Editing a minibinder against a bacterial HEPN domain-containing protein

Target sequence: MTGFEQNYFQKQKFIDKQISQYFASARRDMEIAESAGIAEVRFKFAYDALIKIGIAVIAEKGYKVRSQPGHHVKILEKMSEILNDENISVLGNKMRQDRNRDFYEGGTIITKKEANEYLEFLKGIFNEVQNRPSDEN

Starting binder, 79 residues: MRRLLRRLRSLIRALRAAPASRKSQEFEDFLDFVEKRYGPPPDFDGDDDDEEEDALEREQLESLIDVIARLLIRALRAR

The site on this HEPN protein is mostly helical, mixing nonpolar residues such as Ile38, Val41, Phe45 and Ile55 with polar ones such as Glu40, Lys44, Asp48, His72 and Arg99. All structures and binding effects here come from computation, not measurement. Each candidate edits the baseline, the best design so far; edited residues are the binder's, and those they touch are the target's.

1. Problem: Tyrosine replaces Phe30, which rests on Val41 and Phe45; serine replaces Phe33, which has no steady contact; and phenylalanine replaces Leu71, which meets Ile38. Is this candidate stronger or weaker? Solution: Far weaker, the prediction suggests, with no reliable pose. Tyrosine's hydroxyl may suit the nonpolar patch poorly, but no edit is isolated. The starting design remains the baseline.

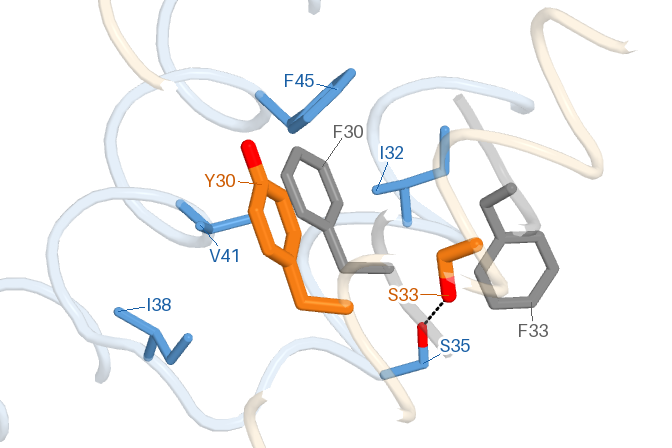
Tyrosine at 30 and serine at 33 near Ile32, Val41 and Phe45, with old side chains gray, new ones orange and target residues blue. Here and below, any dashes link polar atoms that lie close in one sampled model; only those that persist from model to model count as bonds in the text.

2. Problem: Leu64 lies against Lys44 and Phe45, and Leu71 against Ile38. Would asparagine at 64 with phenylalanine at 71 mature affinity? Solution: No, predicted affinity erodes sharply, and the placement is uncertain. A polar amide may be a poor substitute for leucine, though either edit could be responsible. Both are dropped.

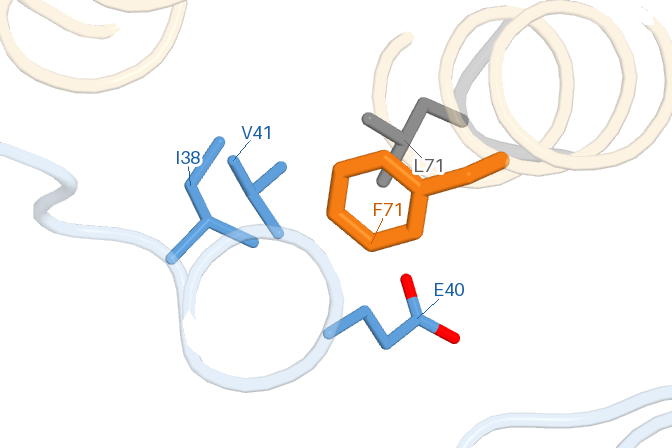
Phenylalanine in place of Leu71, with target Ile38, Glu40 and Val41.

3. Problem: What is the expected outcome of arginine in place of Phe30, which covers Val41 and Phe45? Solution: Probably much diminished binding, without a dependable pose. A charged side chain likely cannot replace the ring's hydrophobic packing. Phe30 stays.

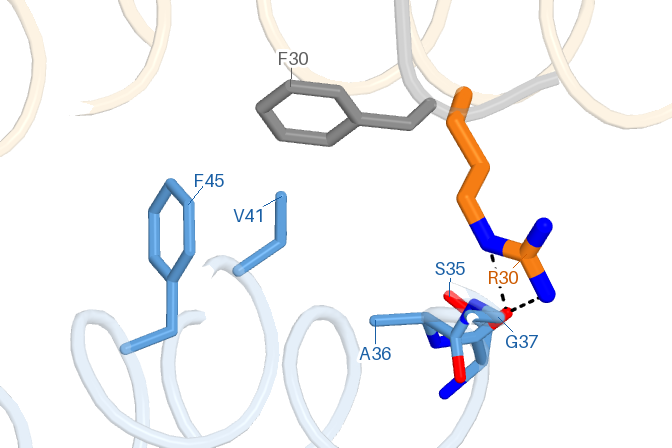
Arginine in place of Phe30, with target Val41 and Phe45.

4. Problem: Phe27 and Leu71 both touch Ile38, while Gln60 meets Asp48 and makes a backbone hydrogen bond with Lys44. Do leucine at 27, asparagine at 60 and serine at 71 impair binding? Solution: Yes, predicted binding is severely impaired, and no clear pose emerges. All three side chains shrink, perhaps loosening several contacts at once. None is kept.

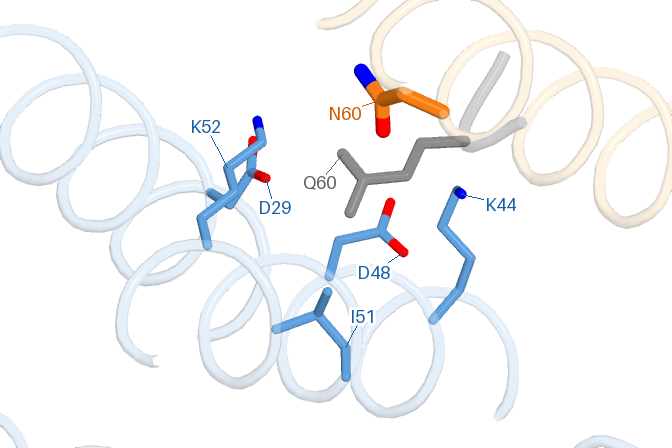
Asparagine in place of Gln60, with target Lys44, Asp48 and Lys52.

5. Problem: Gln60 contacts Lys44 and Asp48, and Val67 also leans on Lys44. True or false: asparagine at 60 with tyrosine at 67 would cost binding. Solution: True, much predicted binding is lost, along with any trustworthy pose. Asparagine may fall short, or tyrosine may crowd Lys44. The baseline stands.

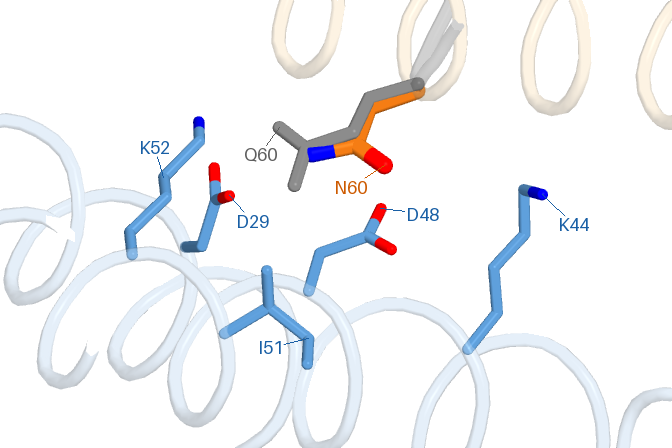
Asparagine in place of Gln60, with target Asp29, Lys44 and Asp48.

6. Problem: Glutamine replaces Glu26, which grazes Gly37; tryptophan replaces Phe33, which lacks a steady partner; and methionine replaces Leu56, which sits on Ile51 and Ile55. Is the candidate stronger or weaker? Solution: Weaker, the model suggests, and its position is unresolved. The contacts do not single out a cause. All three edits are discarded.

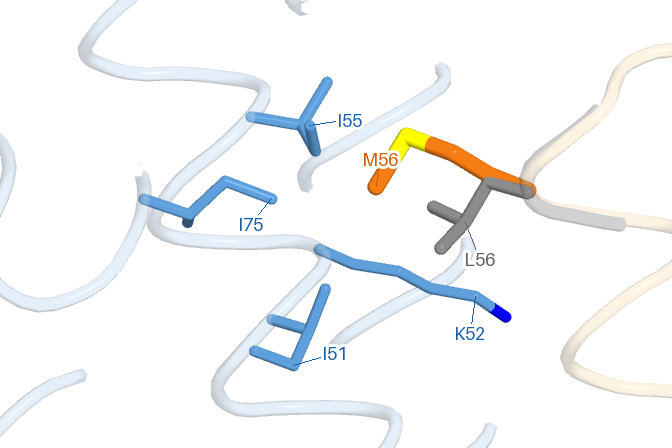
Methionine in place of Leu56, with target Ile51 and Ile55.

7. Problem: Would asparagine alone in place of Leu64, the partner of Lys44 and Phe45, mature affinity? Solution: No, computed affinity falls steeply, with no settled pose. Phe45 and the hydrocarbon stem of Lys44 probably need a nonpolar neighbor. This edit could by itself account for candidate 2. Leu64 stays.

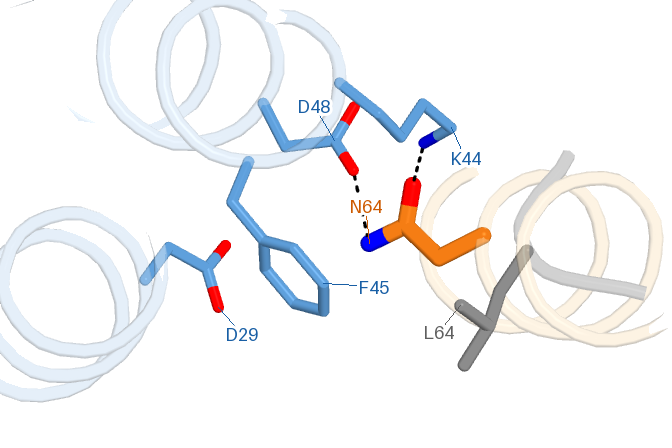
Asparagine in place of Leu64, with target Lys44 and Phe45.

8. Problem: Phe30 packs against Val41 and Phe45, and Glu59 hydrogen-bonds to His71 and His72. What is expected of methionine at 30 with arginine at 59? Solution: Probably far poorer binding, with no credible placement. Losing the ring could matter, as could bringing a positive charge near target Arg99. Neither edit is retained.

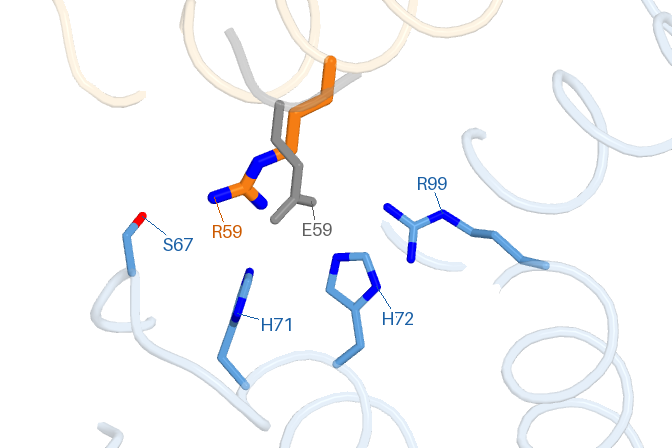
Arginine in place of Glu59, with target His71, His72 and Arg99.

9. Problem: Phe27 touches Ile38, Phe33 has no consistent contact, and Ser63 brushes Lys44 and Arg99. Do valine at 27, serine at 33 and glycine at 63 impair binding? Solution: No, predicted binding improves, making this the new baseline. Val27 still meets Ile38, Ser33 settles against Ile32, and Gly63 grazes only Lys44. Less bulk may let the helices sit more snugly, although the credit cannot be divided.

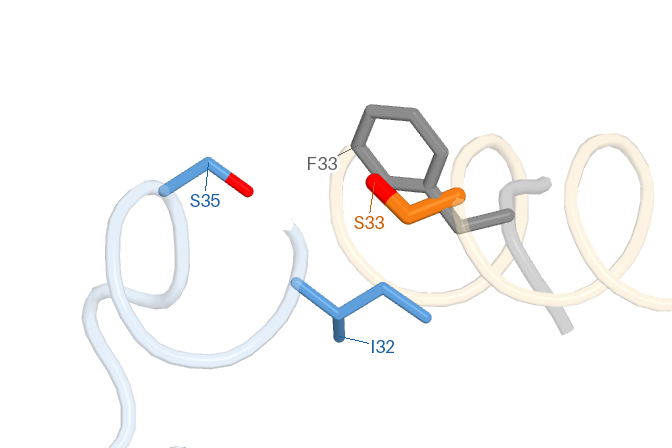
Serine in place of Phe33, with target Ile32 and Ser35.

10. Problem: Gln60 now makes backbone hydrogen bonds with both Lys44 and Asp48. True or false: lysine in its place would cost binding. Solution: True, the modelled loss is large and the pose doubtful. Lysine lacks the amide and may be repelled by target Lys44 and Lys52. Gln60 stays.

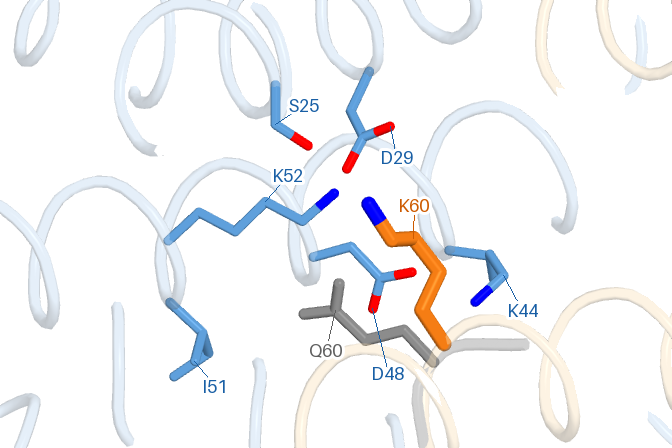
Lysine in place of Gln60, with target Lys44, Asp48 and Lys52.

11. Problem: Would proline in place of Leu71, which contacts Ile38, give a stronger or weaker candidate? Solution: Much weaker in prediction, with no firm pose. Proline lacks a backbone amide hydrogen and probably disrupts the binder's third helix. The edit is rejected.

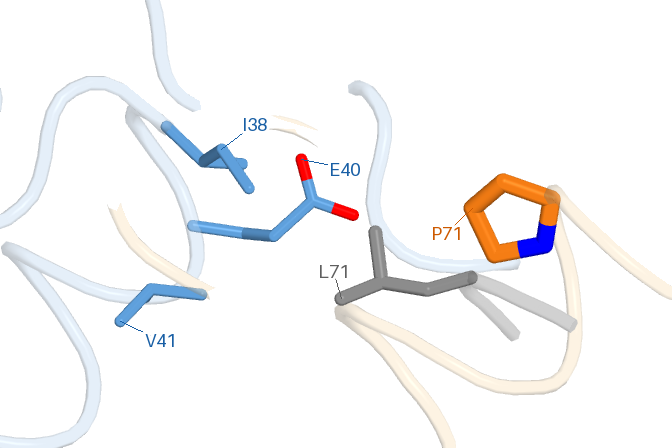
Proline in place of Leu71, with target Ile38, Glu40 and Val41.

12. Problem: Glu59 now hydrogen-bonds to His72 and forms a salt bridge with Arg99. Would aspartate here mature affinity? Solution: No, predicted affinity drops heavily, and no convincing pose remains. The charge is unchanged, so being one carbon shorter probably leaves those partners out of reach. Glu59 stays.

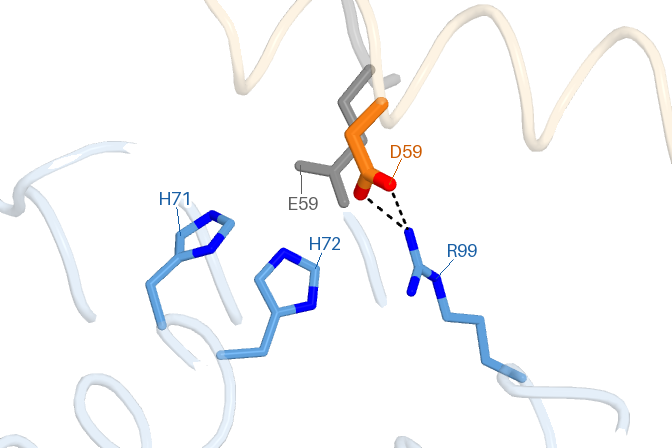
Aspartate in place of Glu59, with target His71, His72 and Arg99.

13. Problem: Leu56 rests on Ile55, while Arg70 pairs with Asp102 and lies against Gly106 and Gly107. What is expected of arginine at 56 with glutamate at 70? Solution: Probably greatly reduced binding, with the placement unclear. One edit puts charge on a nonpolar contact and the other faces acid against acid; either might suffice. Neither carries forward.

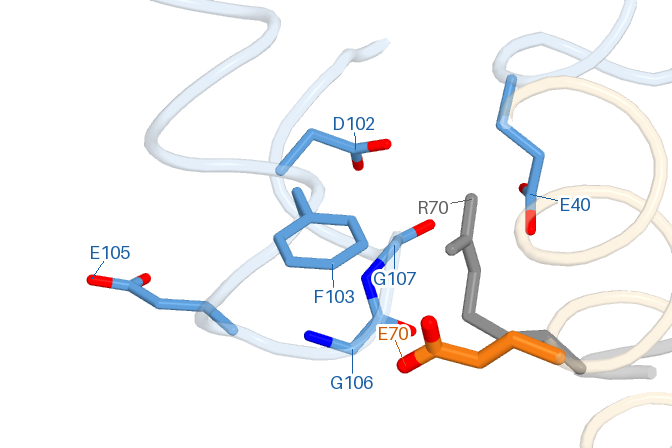
Glutamate in place of Arg70, with target Glu40, Asp102, Gly106 and Gly107.

14. Problem: Does alanine in place of Glu59, the partner of His72 and Arg99, impair binding? Solution: Yes, computed binding is badly impaired, and the pose is unreliable. A methyl group can make neither polar bond. Together with candidate 12, this suggests the position needs both charge and length. The baseline holds.

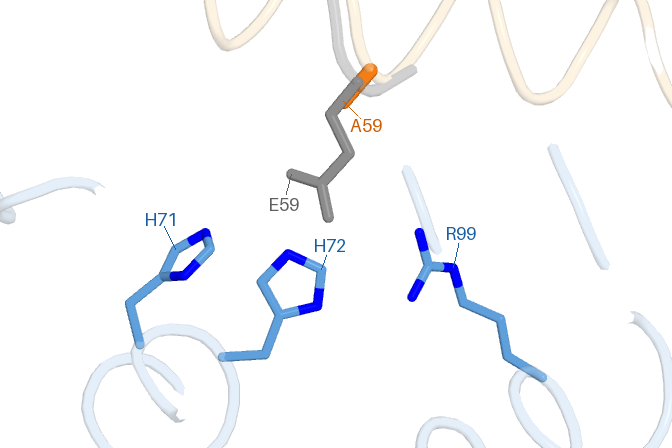
Alanine in place of Glu59, with target His71, His72 and Arg99.

15. Problem: Glu26 now lies against Gly37. True or false: aspartate in its place would cost binding. Solution: False; predicted binding rises, and this becomes the baseline. Asp26 touches both Gly37 and Ile38, so the shorter acid may fit this target loop more closely.

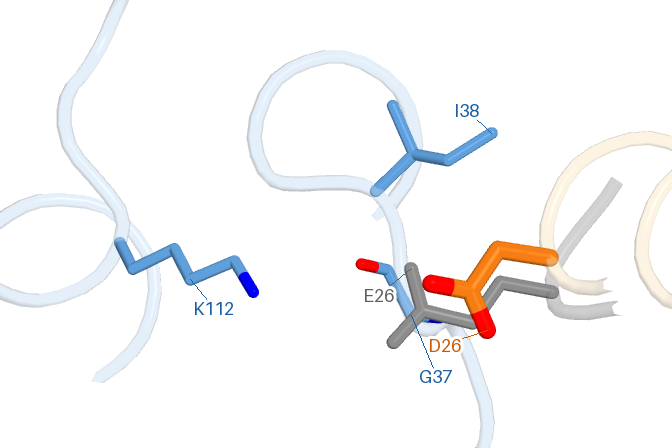
Aspartate in place of Glu26, with target Gly37, Ile38 and Lys112.

16. Problem: Leu56 sits on Ile55, and Leu71 now only skims Ile38. Would isoleucine at 56 with phenylalanine at 71 give a stronger or weaker candidate? Solution: Stronger, by prediction, and both edits are kept. Ile56 still meets Ile55, while Phe71 spans Ile38, Glu40 and Val41. Binder Gln60 gains contact with Lys52, and Val67 leaves Lys44. The ring's wider coverage may help, though it is not isolated; candidates 1 and 2 carried it alongside other edits on the starting design.

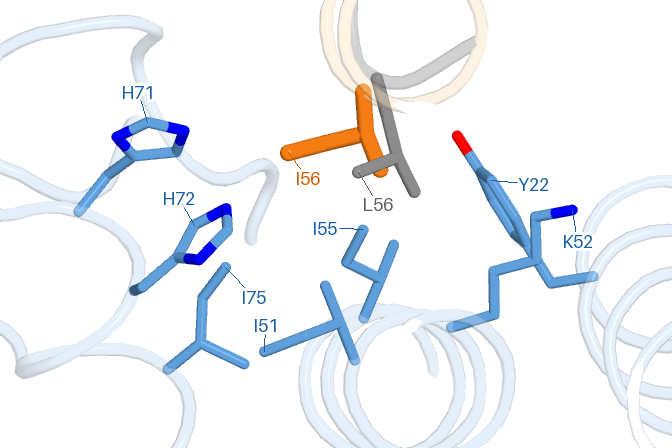
Isoleucine in place of Leu56, with target Ile51, Lys52 and Ile55.

The best design is candidate 16, carrying Asp26, Val27, Ser33, Ile56, Gly63 and Phe71. It is predicted to bind far better than the start, with a confidently modelled interface.

Final sequence: MRRLLRRLRSLIRALRAAPASRKSQDVEDFLDSVEKRYGPPPDFDGDDDDEEEDAIEREQLEGLIDVIARFLIRALRAR

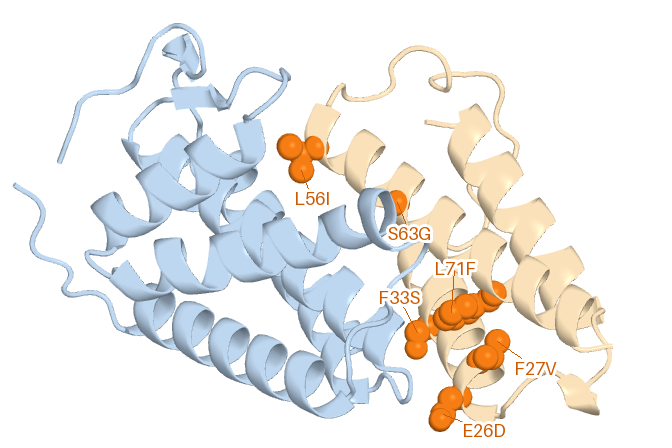
The final complex, with the target pale blue, the binder pale orange and side chains that differ from the start as orange spheres.

What does this target want from a binder? The predictions favor a nonpolar core, with binder Phe30 and Leu64 against target Phe45, flanked by Ile56 on Ile55 and Phe71 over Ile38 and Val41. They favor polar side chains of the proper length: Glu59 for the histidines and Arg99, Gln60 for Lys44, Asp48 and Lys52, and the shorter Asp26 at the Gly37 loop. Binder Arg70 and Arg74 pair with target Glu40, and Arg70 also with Asp102, though neither is tested alone. Smaller residues at 27, 33 and 63 are favored as a group. The predictions argue against charge at 30, a polar residue at 64, lysine at 60, shortening or removing the acid at 59, and proline at 71.